# Side-chain swaps in a minibinder against a Paenibacillus acetyltransferase

An isoleucine on a surface loop was the landmark of this site on the Paenibacillus acetyltransferase, a nonpolar side chain in a neighborhood rich in aspartate and glutamate. Facing it was a 63-residue minibinder made of two helices joined by a loop.

Target sequence: MSLRKRLVIVGAGVLGKQVWCWANDTPCNSKDWDSVVFINDEIENAQKELYNSNIPGLIISTIDDYAPQCNDVCICAIVQPKRKLNVVEQLEKEGAEFINIFHPTAIIGKGCRLGTGIILCPYTVLTVNVTLGSHVIVDIASSIGHDSKIGEGVTIDSHCDITGYCEIQRGSFIGAGTSVLPNSIVEENAEVCAGSVVLKKVRANRMVIGNPAYYVDKKVLEYK

Starting binder: SLLERRLAANMEQAQLHAERISKAVANGETSVNGVPLEEQVKRLERTLKAIEKIVEDMEKAAQ

In silico complex, binder last:
């Protein structure tokens, strides 16, 4: 007989707190786990912040020192794609098993192909024939149109409209309230700032903002 | 209490580290799950130091 699983949330920040809450909202009979804990780069202050947020989840270790138990299943709630990918690759090499966390209000249409370690937040919609790579985060109220492909480690923030036949490549970040028009491509490690409208293409490792989206230098935003 | 829960969690982690190191040594292996044995020992040492700190904090709270 298998042991009931323990869910290990990687990252005790804002998304990690939310995942903790959603993990406890799933009906008991449909869950794979019966306890939820955290690992985080820092313990003492983060533990205090969890309790101040009325989240009685224990931070059991730093990420660097964590040893997976045989009944541990993991989910990475680190939103920054590059850091997320580095952490999950390290943990997978060390034997961590990643699962998907789908909020009950999320809708997944027919023909979708899904990796592991995916977070679908409340009111998200994957339509038809959508592909999500591993460790993708789709934040609150975002939708992904038919035949679109979302690469590994992509983070799509809240209230985004990814339309049909789009490609969002590995490690990209799509800021809140963004629309990505049909047949567009957001290349590897690109960053689309909040409120943007992407017409056709965002080049790898670049940042864009606006409607229509145009390229900006990250240093310009830091000097605000 | 929070300190008791933290102690229990750190004890579990220390036991896992020790078991993995012990098995690797018995088998003549130089790494555990792709991590060098020397680094595995350092992880155990840090976990043991955390346990010492928690026990110290528990002793202070009991005064």
């Amino acid at each position: 007989m298998s042991l009931r699983k323990r869910l290990v949330i990687v990252g005790a920040g804002v998304l990690g707190k939310q995942v903790w809450c959603w993990a406890n909202d799933t009906p008991c009979n449909s869950k794979d786990w019966d306890s939820v804990v955290f690992i985080n780069d820092e313990i003492e202050n983060a533990q205090k912040e969890l309790y101040n947020s009325n989240i009685p989840g224990l931070i059991i270790s730093t990420i660097d020192d964590y040893a997976p138990q045989c009944n541990d299943v993991c989910i990475c709630a680190i939103v920054q794609p590059k850091r997320k990918l580095n952490v999950v690759e390290q943990l997978e090499k060390e034997g961590a098993e990643f699962i998907n966390i789908f909020h009950p209000t999320a809708i997944i249409g027919k023909g979708c192909r899904l990796g592991t370690g995916i977070i679908l937040c409340p009111y998200t919609v994957l339509t038809v024939n959508v592909t999500l790579g591993s460790h993708v985060i789709v934040d609150i109220a975002s939708s992904i149109g038919h035949d679109s492909k979302i690469g590994e480690g992509v983070t799509i923030d809240s209230h985004c409209d990814i339309t049909g036949y789009c490609e969002i490549q590995r490690g990209s970040f799509i800021g809140a309230g963004t629309s990505v028009l049909p047949n567009s491509i957001v290349e590897e490690n690109a960053e689309v700032c909040a409120g943007s409208v992407v017409l056709k293409k965002v080049r790898a490792n670049r940042m864009v903002i606006g409607n229509p989206a145009y390229y900006v230098d990250k240093k310009v935003l830091e000097y605000k | 209490s929070l300190l008791e829960r933290r102690l229990a969690a750190n004890m579990e982690q220390a036991q896992l580290h020790a078991e993995r190191i012990s098995k690797a040594v018995a088998n003549g292996e130089t790494s555990v799950n792709g991590v060098p044995l020397e680094e595995q020992v350092k992880r155990l040492e840090r976990t043991l130091k955390a346990i010492e700190k928690i026990v110290e904090d528990m002793e202070k709270a009991a005064q």

Nothing was measured at the bench, so the structures and all effects on binding are a model's predictions.

At the start, the binder's first helix ran past target Y51, L58, I60 and A67. Its loop met target E94, and its second helix presented arginines to target D64, D65 and E94. Each mutant was built on the best design so far, called the reference. All swaps are in the binder.

## Mutant 1: R5E/R20I/Q40R

In the first helix, binder R5 hydrogen-bonded to target Y51 and the P56 backbone while resting on L58. Binder R20 lay against target A67 and bonded to the P68 backbone. Binder Q40, in the second helix, had no steady partner.

The combination was computed to be favorable and became the reference. R40 formed a salt bridge with target E94, E5 still lay on target L58, and I20 only grazed target A67. Elsewhere, binder L2 left target Y51, binder N33 lost its bond to the target E94 backbone, and binder E39 came near the similarly charged target D65. The new salt bridge may have outweighed those costs, but no swap was tested alone.

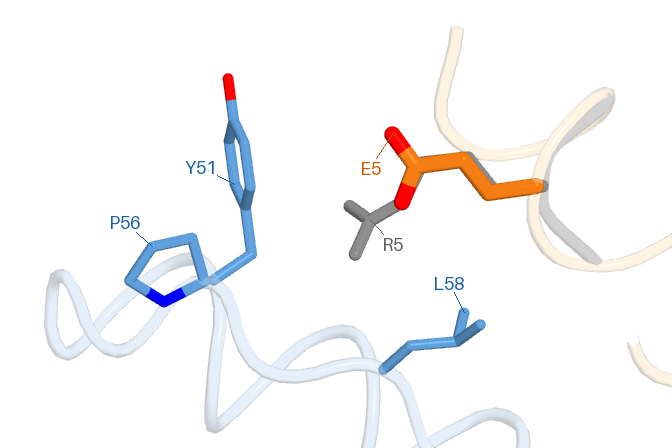
R5E beside target Y51, P56 and L58, with the old side chain gray, the new one orange and target residues blue. In every panel, a dashed line is a polar contact in that particular model; the description keeps to bonds found in a majority of the models.

## Mutant 2: A9I/R40H

Binder A9 placed its methyl group against target I60, and R40 paired with target E94. This mutant was computed to be strongly unfavorable, and the model could not place it reliably on the target. Branched isoleucine may have crowded a space suited to alanine, while histidine, mostly uncharged at neutral pH, would replace arginine poorly in a salt bridge. Either or both could have been responsible.

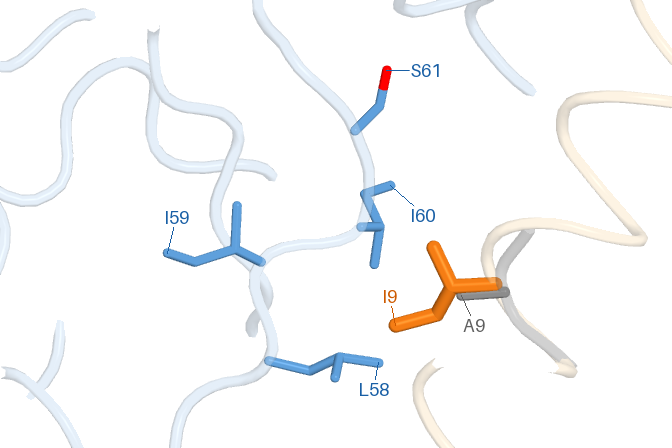
A9I overlaid on the reference pose, near target L58, I59, I60 and S61.

## Mutant 3: Q13L/R40E

Midway along the first helix, Q13 lay against target A67 and hydrogen-bonded to its backbone, while R40 still bridged to target E94. Replacing both was computed to be highly unfavorable, leaving no trustworthy binding geometry. Leucine's side chain cannot form that hydrogen bond, and glutamate would put a negative charge near target E94, so again there were two suspects.

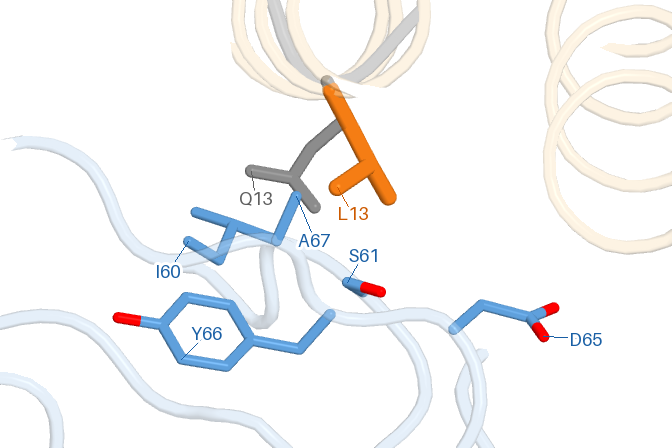
Q13L superimposed on the reference pose, among target I60, S61, D65, Y66 and A67.

## Mutant 4: Q13M

Here only Q13, the partner of the target A67 backbone, was changed. The computed effect was strongly unfavorable, and the binder's placement became uncertain. Methionine has roughly glutamine's reach without its amide, which suggests that the polar tip mattered in this background.

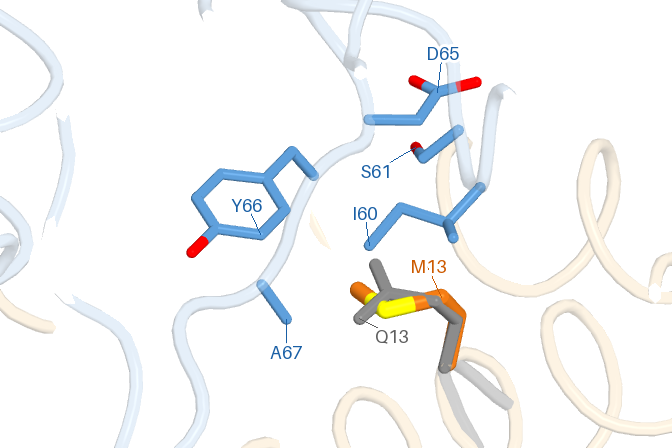
Q13M laid onto the reference pose, with target I60, S61, Y66 and A67.

## Mutant 5: L2Q

Near the binder's N terminus, L2 rested on target Q47. Glutamine there was computed to be unfavorable by a wide margin. Q2 lay against target Y51 instead, and binder R6 lost its salt bridge to target E44. A polar side chain may have seated this end of the helix less well than a nonpolar one.

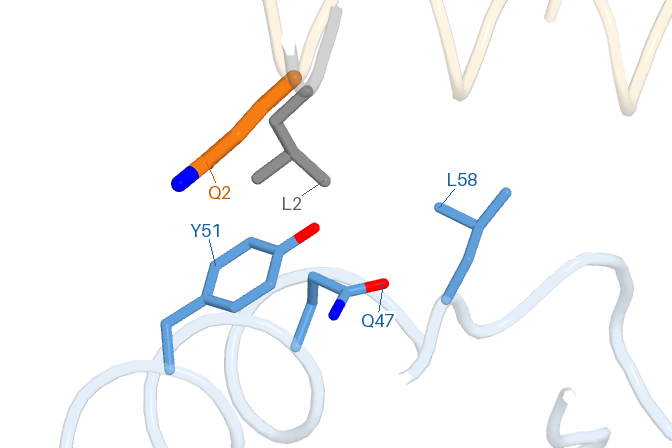
L2Q with target Q47, Y51 and L58.

## Mutant 6: A9L/R43A

Binder A9 sat on target I60. From the second helix, R43 bonded to the target D64 backbone, lay along D65 and formed a salt bridge with E94.

This pair was computed to be very unfavorable, and no dependable complex emerged. Alanine could supply neither arginine's reach nor its charge, and leucine may have been too bulky opposite target I60. Both enlargements of A9 came with the removal of an arginine, so a size limit there remained an inference.

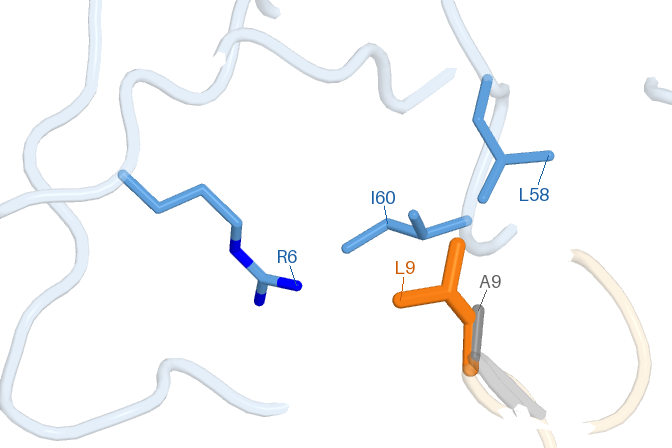
A9L overlaid on the reference pose, beside target R6, L58 and I60.

## Mutant 7: R6M/N10H

Binder R6 formed a salt bridge with target E44 and leaned on L58. One helical turn along, N10 made no lasting contact.

Together the swaps were computed to be favorable, and both were carried forward. M6 lay against target Q47 and L58, while H10 settled onto target I60. Binder K53 took over the pairing with target E44, although binder D57 also came near that acid. The likely benefit was better coverage of the target's nonpolar loop residues with E44 still paired, but the credit cannot be divided between the swaps.

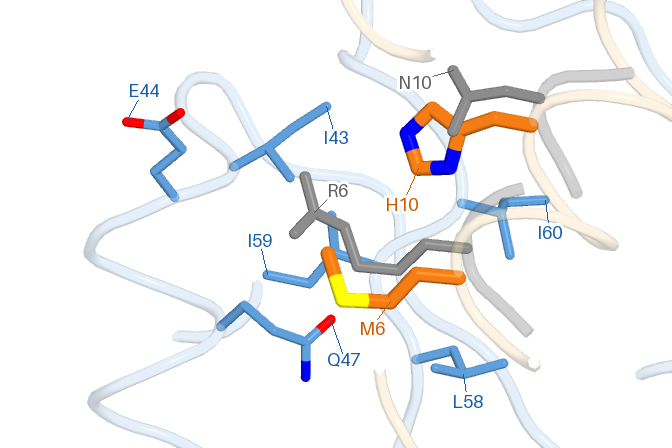
R6M/N10H facing target I43, E44, Q47, L58, I59 and I60.

## Mutant 8: R46Q

In the second helix, R46 lay along target D65 and formed a salt bridge with it. The swap to glutamine was computed to be strongly unfavorable. Q46 hardly reached D65, and although binder E39 no longer sat near that aspartate, this did not compensate. As a single swap, it was good evidence that the acidic patch favored a long, positive side chain here.

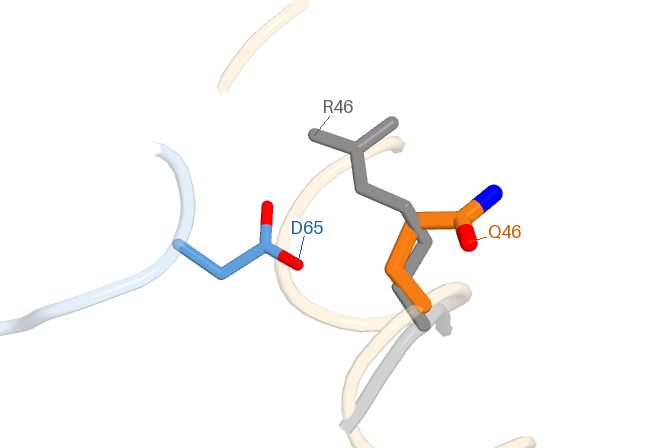
R46Q opposite target D65.

## Mutant 9: L2M

In this reference, L2 only brushed target Q47 and L58. Methionine was computed to be about neutral, so leucine stayed. M2 made fuller contact, with target P56 and L58, for no net gain. Set beside L2Q, this suggested that nonpolar character mattered more than exact shape at position 2.

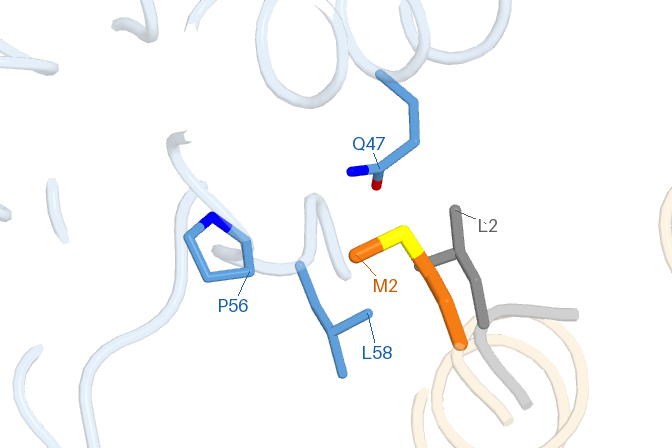
L2M near target Q47, P56 and L58.

## Mutant 10: A50T

Binder A50, in the second helix, had no consistent contact with the target. Threonine was computed to be favorable, and this mutant became the reference.

T50 itself only skimmed target I43, but binder H10 gained hydrogen bonds to the backbone of target I59 and I60. The slightly larger side chain may have acted indirectly, helping to position the histidine on the other helix. Loops often leave backbone groups free, and an imidazole can bond to them while its ring covers a neighboring side chain.

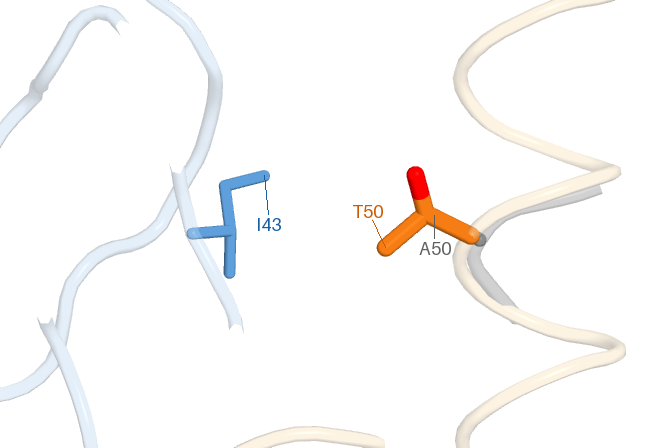
A50T next to target I43.

## Mutant 11: Q13M/Q15R/L16V

By now Q13 touched target I60, S61 and A67 and kept its bond to the A67 backbone. Binder L16 also rested on target A67, whereas Q15 had no regular partner.

The set was computed to be essentially neutral and was not kept. M13 lay on target S61 and Y66, V16 met target Q69, and R15 stayed unengaged. Binder R43 gained a bond to the target Y66 backbone, while binder E12 lost its salt bridge to target R6 and its hydrogen bond to target Q69. Gains and losses appeared to cancel.

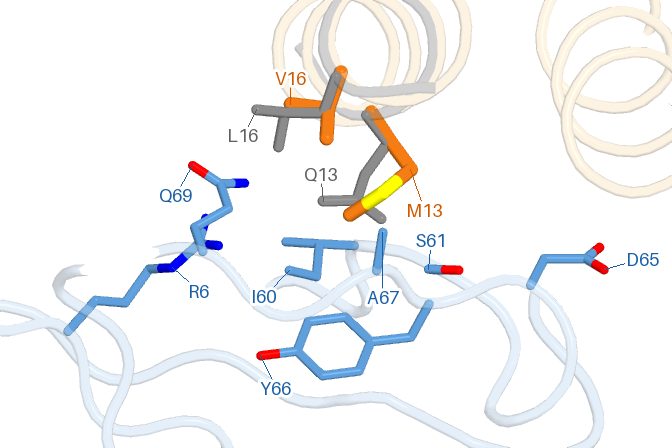
Q13M/L16V among target R6, S61, Y66, A67 and Q69.

## Mutant 12: Q13M/A26E/P36S

Of these binder residues, only Q13 engaged the target, at I60, S61 and A67. A26 sat late in the first helix and P36 in the loop.

The computed outcome was strongly unfavorable. M13 contacted target Y66 and A67 without the backbone bond, and E26 and S36 found no partners. Binder E12 lost its bridge to target R6, and binder E39 moved away from target D65. The missing amide probably contributed, but the contacts did not explain the size of the drop.

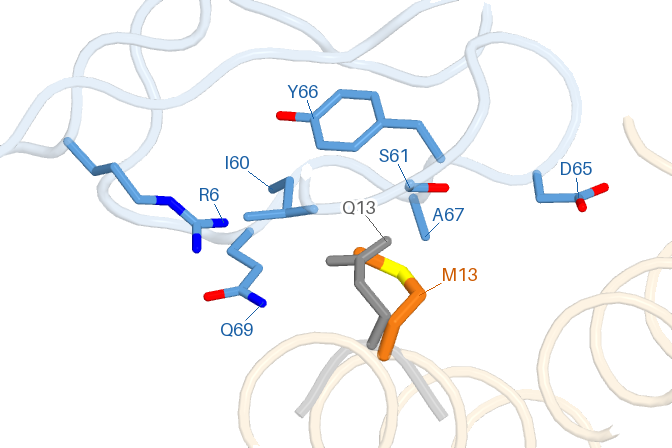
Q13M with target R6, I60, Y66, A67 and Q69.

## Mutant 13: Q13M

The lone swap was repeated on the reference containing H10 and T50, where Q13 nestled against target I60, S61 and A67. It was computed to be unfavorable, though less severely than in mutant 4. M13 touched target S61, Y66 and A67, giving up I60 and the backbone hydrogen bond. With no other contacts lost, the cost was most likely local.

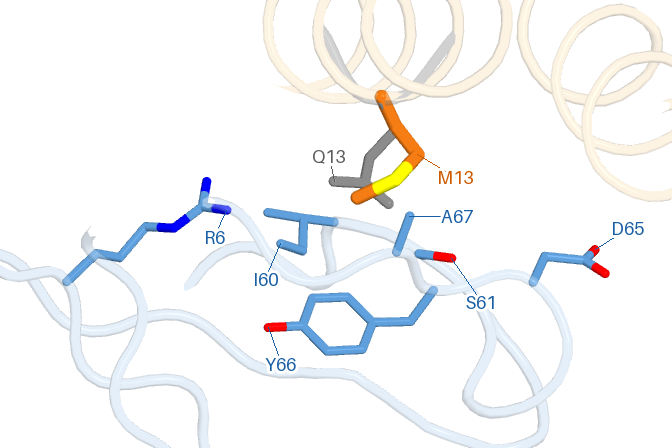
Q13M beside target I60, S61, Y66 and A67.

## Mutant 14: P36S

The binder's loop proline had no stable contact with the target. Serine was computed to make no real difference and was not adopted. It too stayed clear of the target, so the loop apparently tolerated a more flexible residue, and this swap alone did not account for mutant 12.

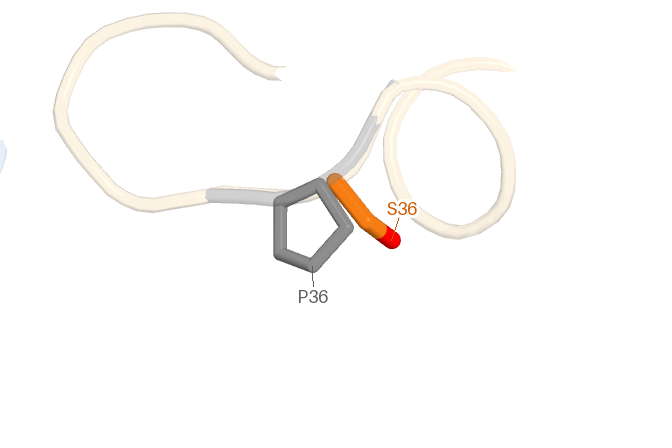
P36S, with no target residue close enough to be drawn.

## Mutant 15: Q13M/A26E/E52Q

Binder Q13 held its place against target I60, S61 and A67, while A26 and the second helix's E52 lacked steady partners. Swapping all three was computed to be unfavorable. M13 met target S61, Y66 and A67, E26 and Q52 remained unengaged, and binder E39 drew away from target D65. The resemblance to mutant 13 suggested that methionine explained most of the cost.

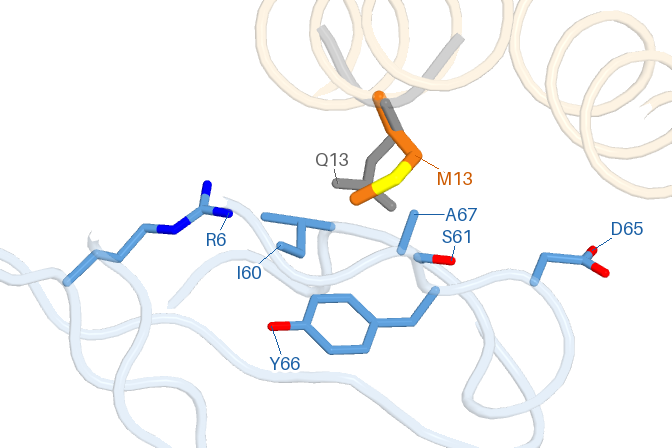
Q13M surrounded by target I60, S61, D65, Y66 and A67.

## Mutant 16: Q13E

This swap kept the shape of Q13 but turned the amide that bonded to the target A67 backbone into a carboxylate. The change was computed to be unfavorable.

E13 stayed on target I60 and formed a salt bridge with target R6, while binder E12 lost both that arginine and target Q69. The bridge had merely moved between neighbors. Glutamate's charged side chain cannot donate a hydrogen bond, which may be why the A67 contact disappeared.

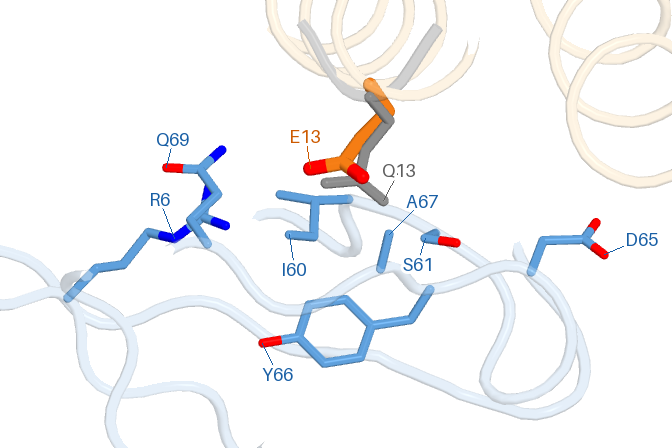
Q13E with target R6, I60, A67 and Q69.

## Mutant 17: Q13M/L16V/A61E

Binder Q13 and L16 shared target A67, with Q13 also touching target I60 and S61. Binder A61, near the C terminus, had no steady contact. This mutant was computed to be roughly neutral, and the reference stood.

As in mutant 11, M13 met target S61 and Y66, V16 met target Q69, binder R43 bonded to the target Y66 backbone, and binder E12 let go of target R6 and Q69. E61 found no partner. Both neutral Q13M mutants contained L16V, so the smaller neighbor probably helped accommodate methionine, although the pair was never tested without a third swap.

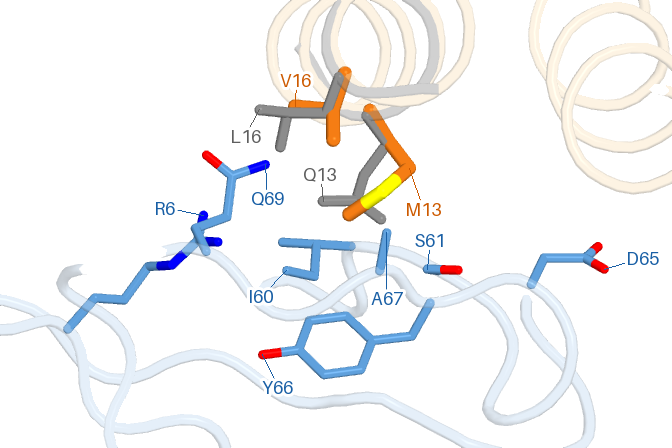
Q13M/L16V facing target R6, S61, Y66, A67 and Q69.

## Mutant 18: L2V/M6K/H10D

Binder L2 lay on target Q47 and Y51, and M6 on target Q47. H10 covered target I43 and I60 and bonded to the I59 and I60 backbone.

The triple swap was computed to be strongly unfavorable, with no reliable docked arrangement. Valine shortened position 2, lysine added a charge, and aspartate replaced a ring with a carboxylate that would be costly to bury against isoleucines. H10D was a plausible culprit, but it was not isolated.

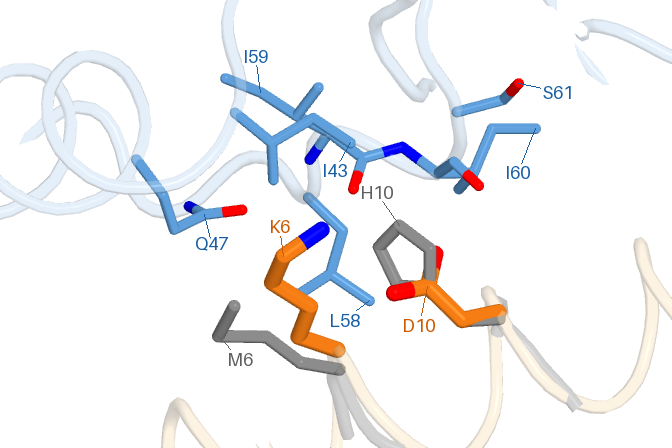
H10D and M6K overlaid on the reference pose, near target I43, Q47, L58, I59 and I60.

## The design with R5E/R6M/N10H/R20I/Q40R/A50T

The best design overall was mutant 10, which also carried the swaps from mutants 1 and 7. It was computed to be far more favorable than the start, with a confidently modelled interface. I20, R40 and T50 made no firm target contact in that model, so their final roles were uncertain.

Final binder: SLLEEMLAAHMEQAQLHAEIISKAVANGETSVNGVPLEERVKRLERTLKTIEKIVEDMEKAAQ

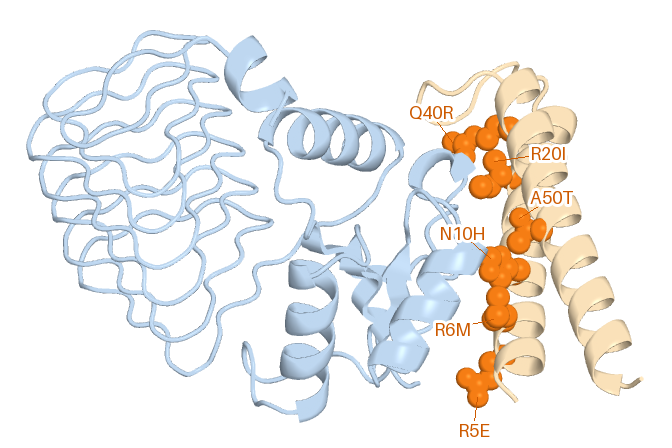
The whole final complex, with the target pale blue, the binder pale orange and side chains that differ from the start as orange spheres.

## What this target wants from a binder

Along the first helix, the predictions favored nonpolar side chains facing target Q47 and Y51: leucine or methionine at binder position 2 and methionine at 6. Over target I60 they favored alanine at 9 and histidine at 10, whose ring combined surface contact with backbone hydrogen bonding. Glutamine was preferred at 13, where it bonded to the target A67 backbone. Methionine broke even there only in mutants that also had valine at 16.

On the second helix, the predictions favored long, positive side chains facing target D65 and E94, most clearly R46 and, on evidence from combined swaps, R43 and R40. Threonine was preferred to alanine at 50.

The predictions argued most directly against glutamine at 2 or 46 and against glutamate or an unaccompanied methionine at 13. More tentatively, they also disfavored bulk at 9 and an acid at 10 or 40.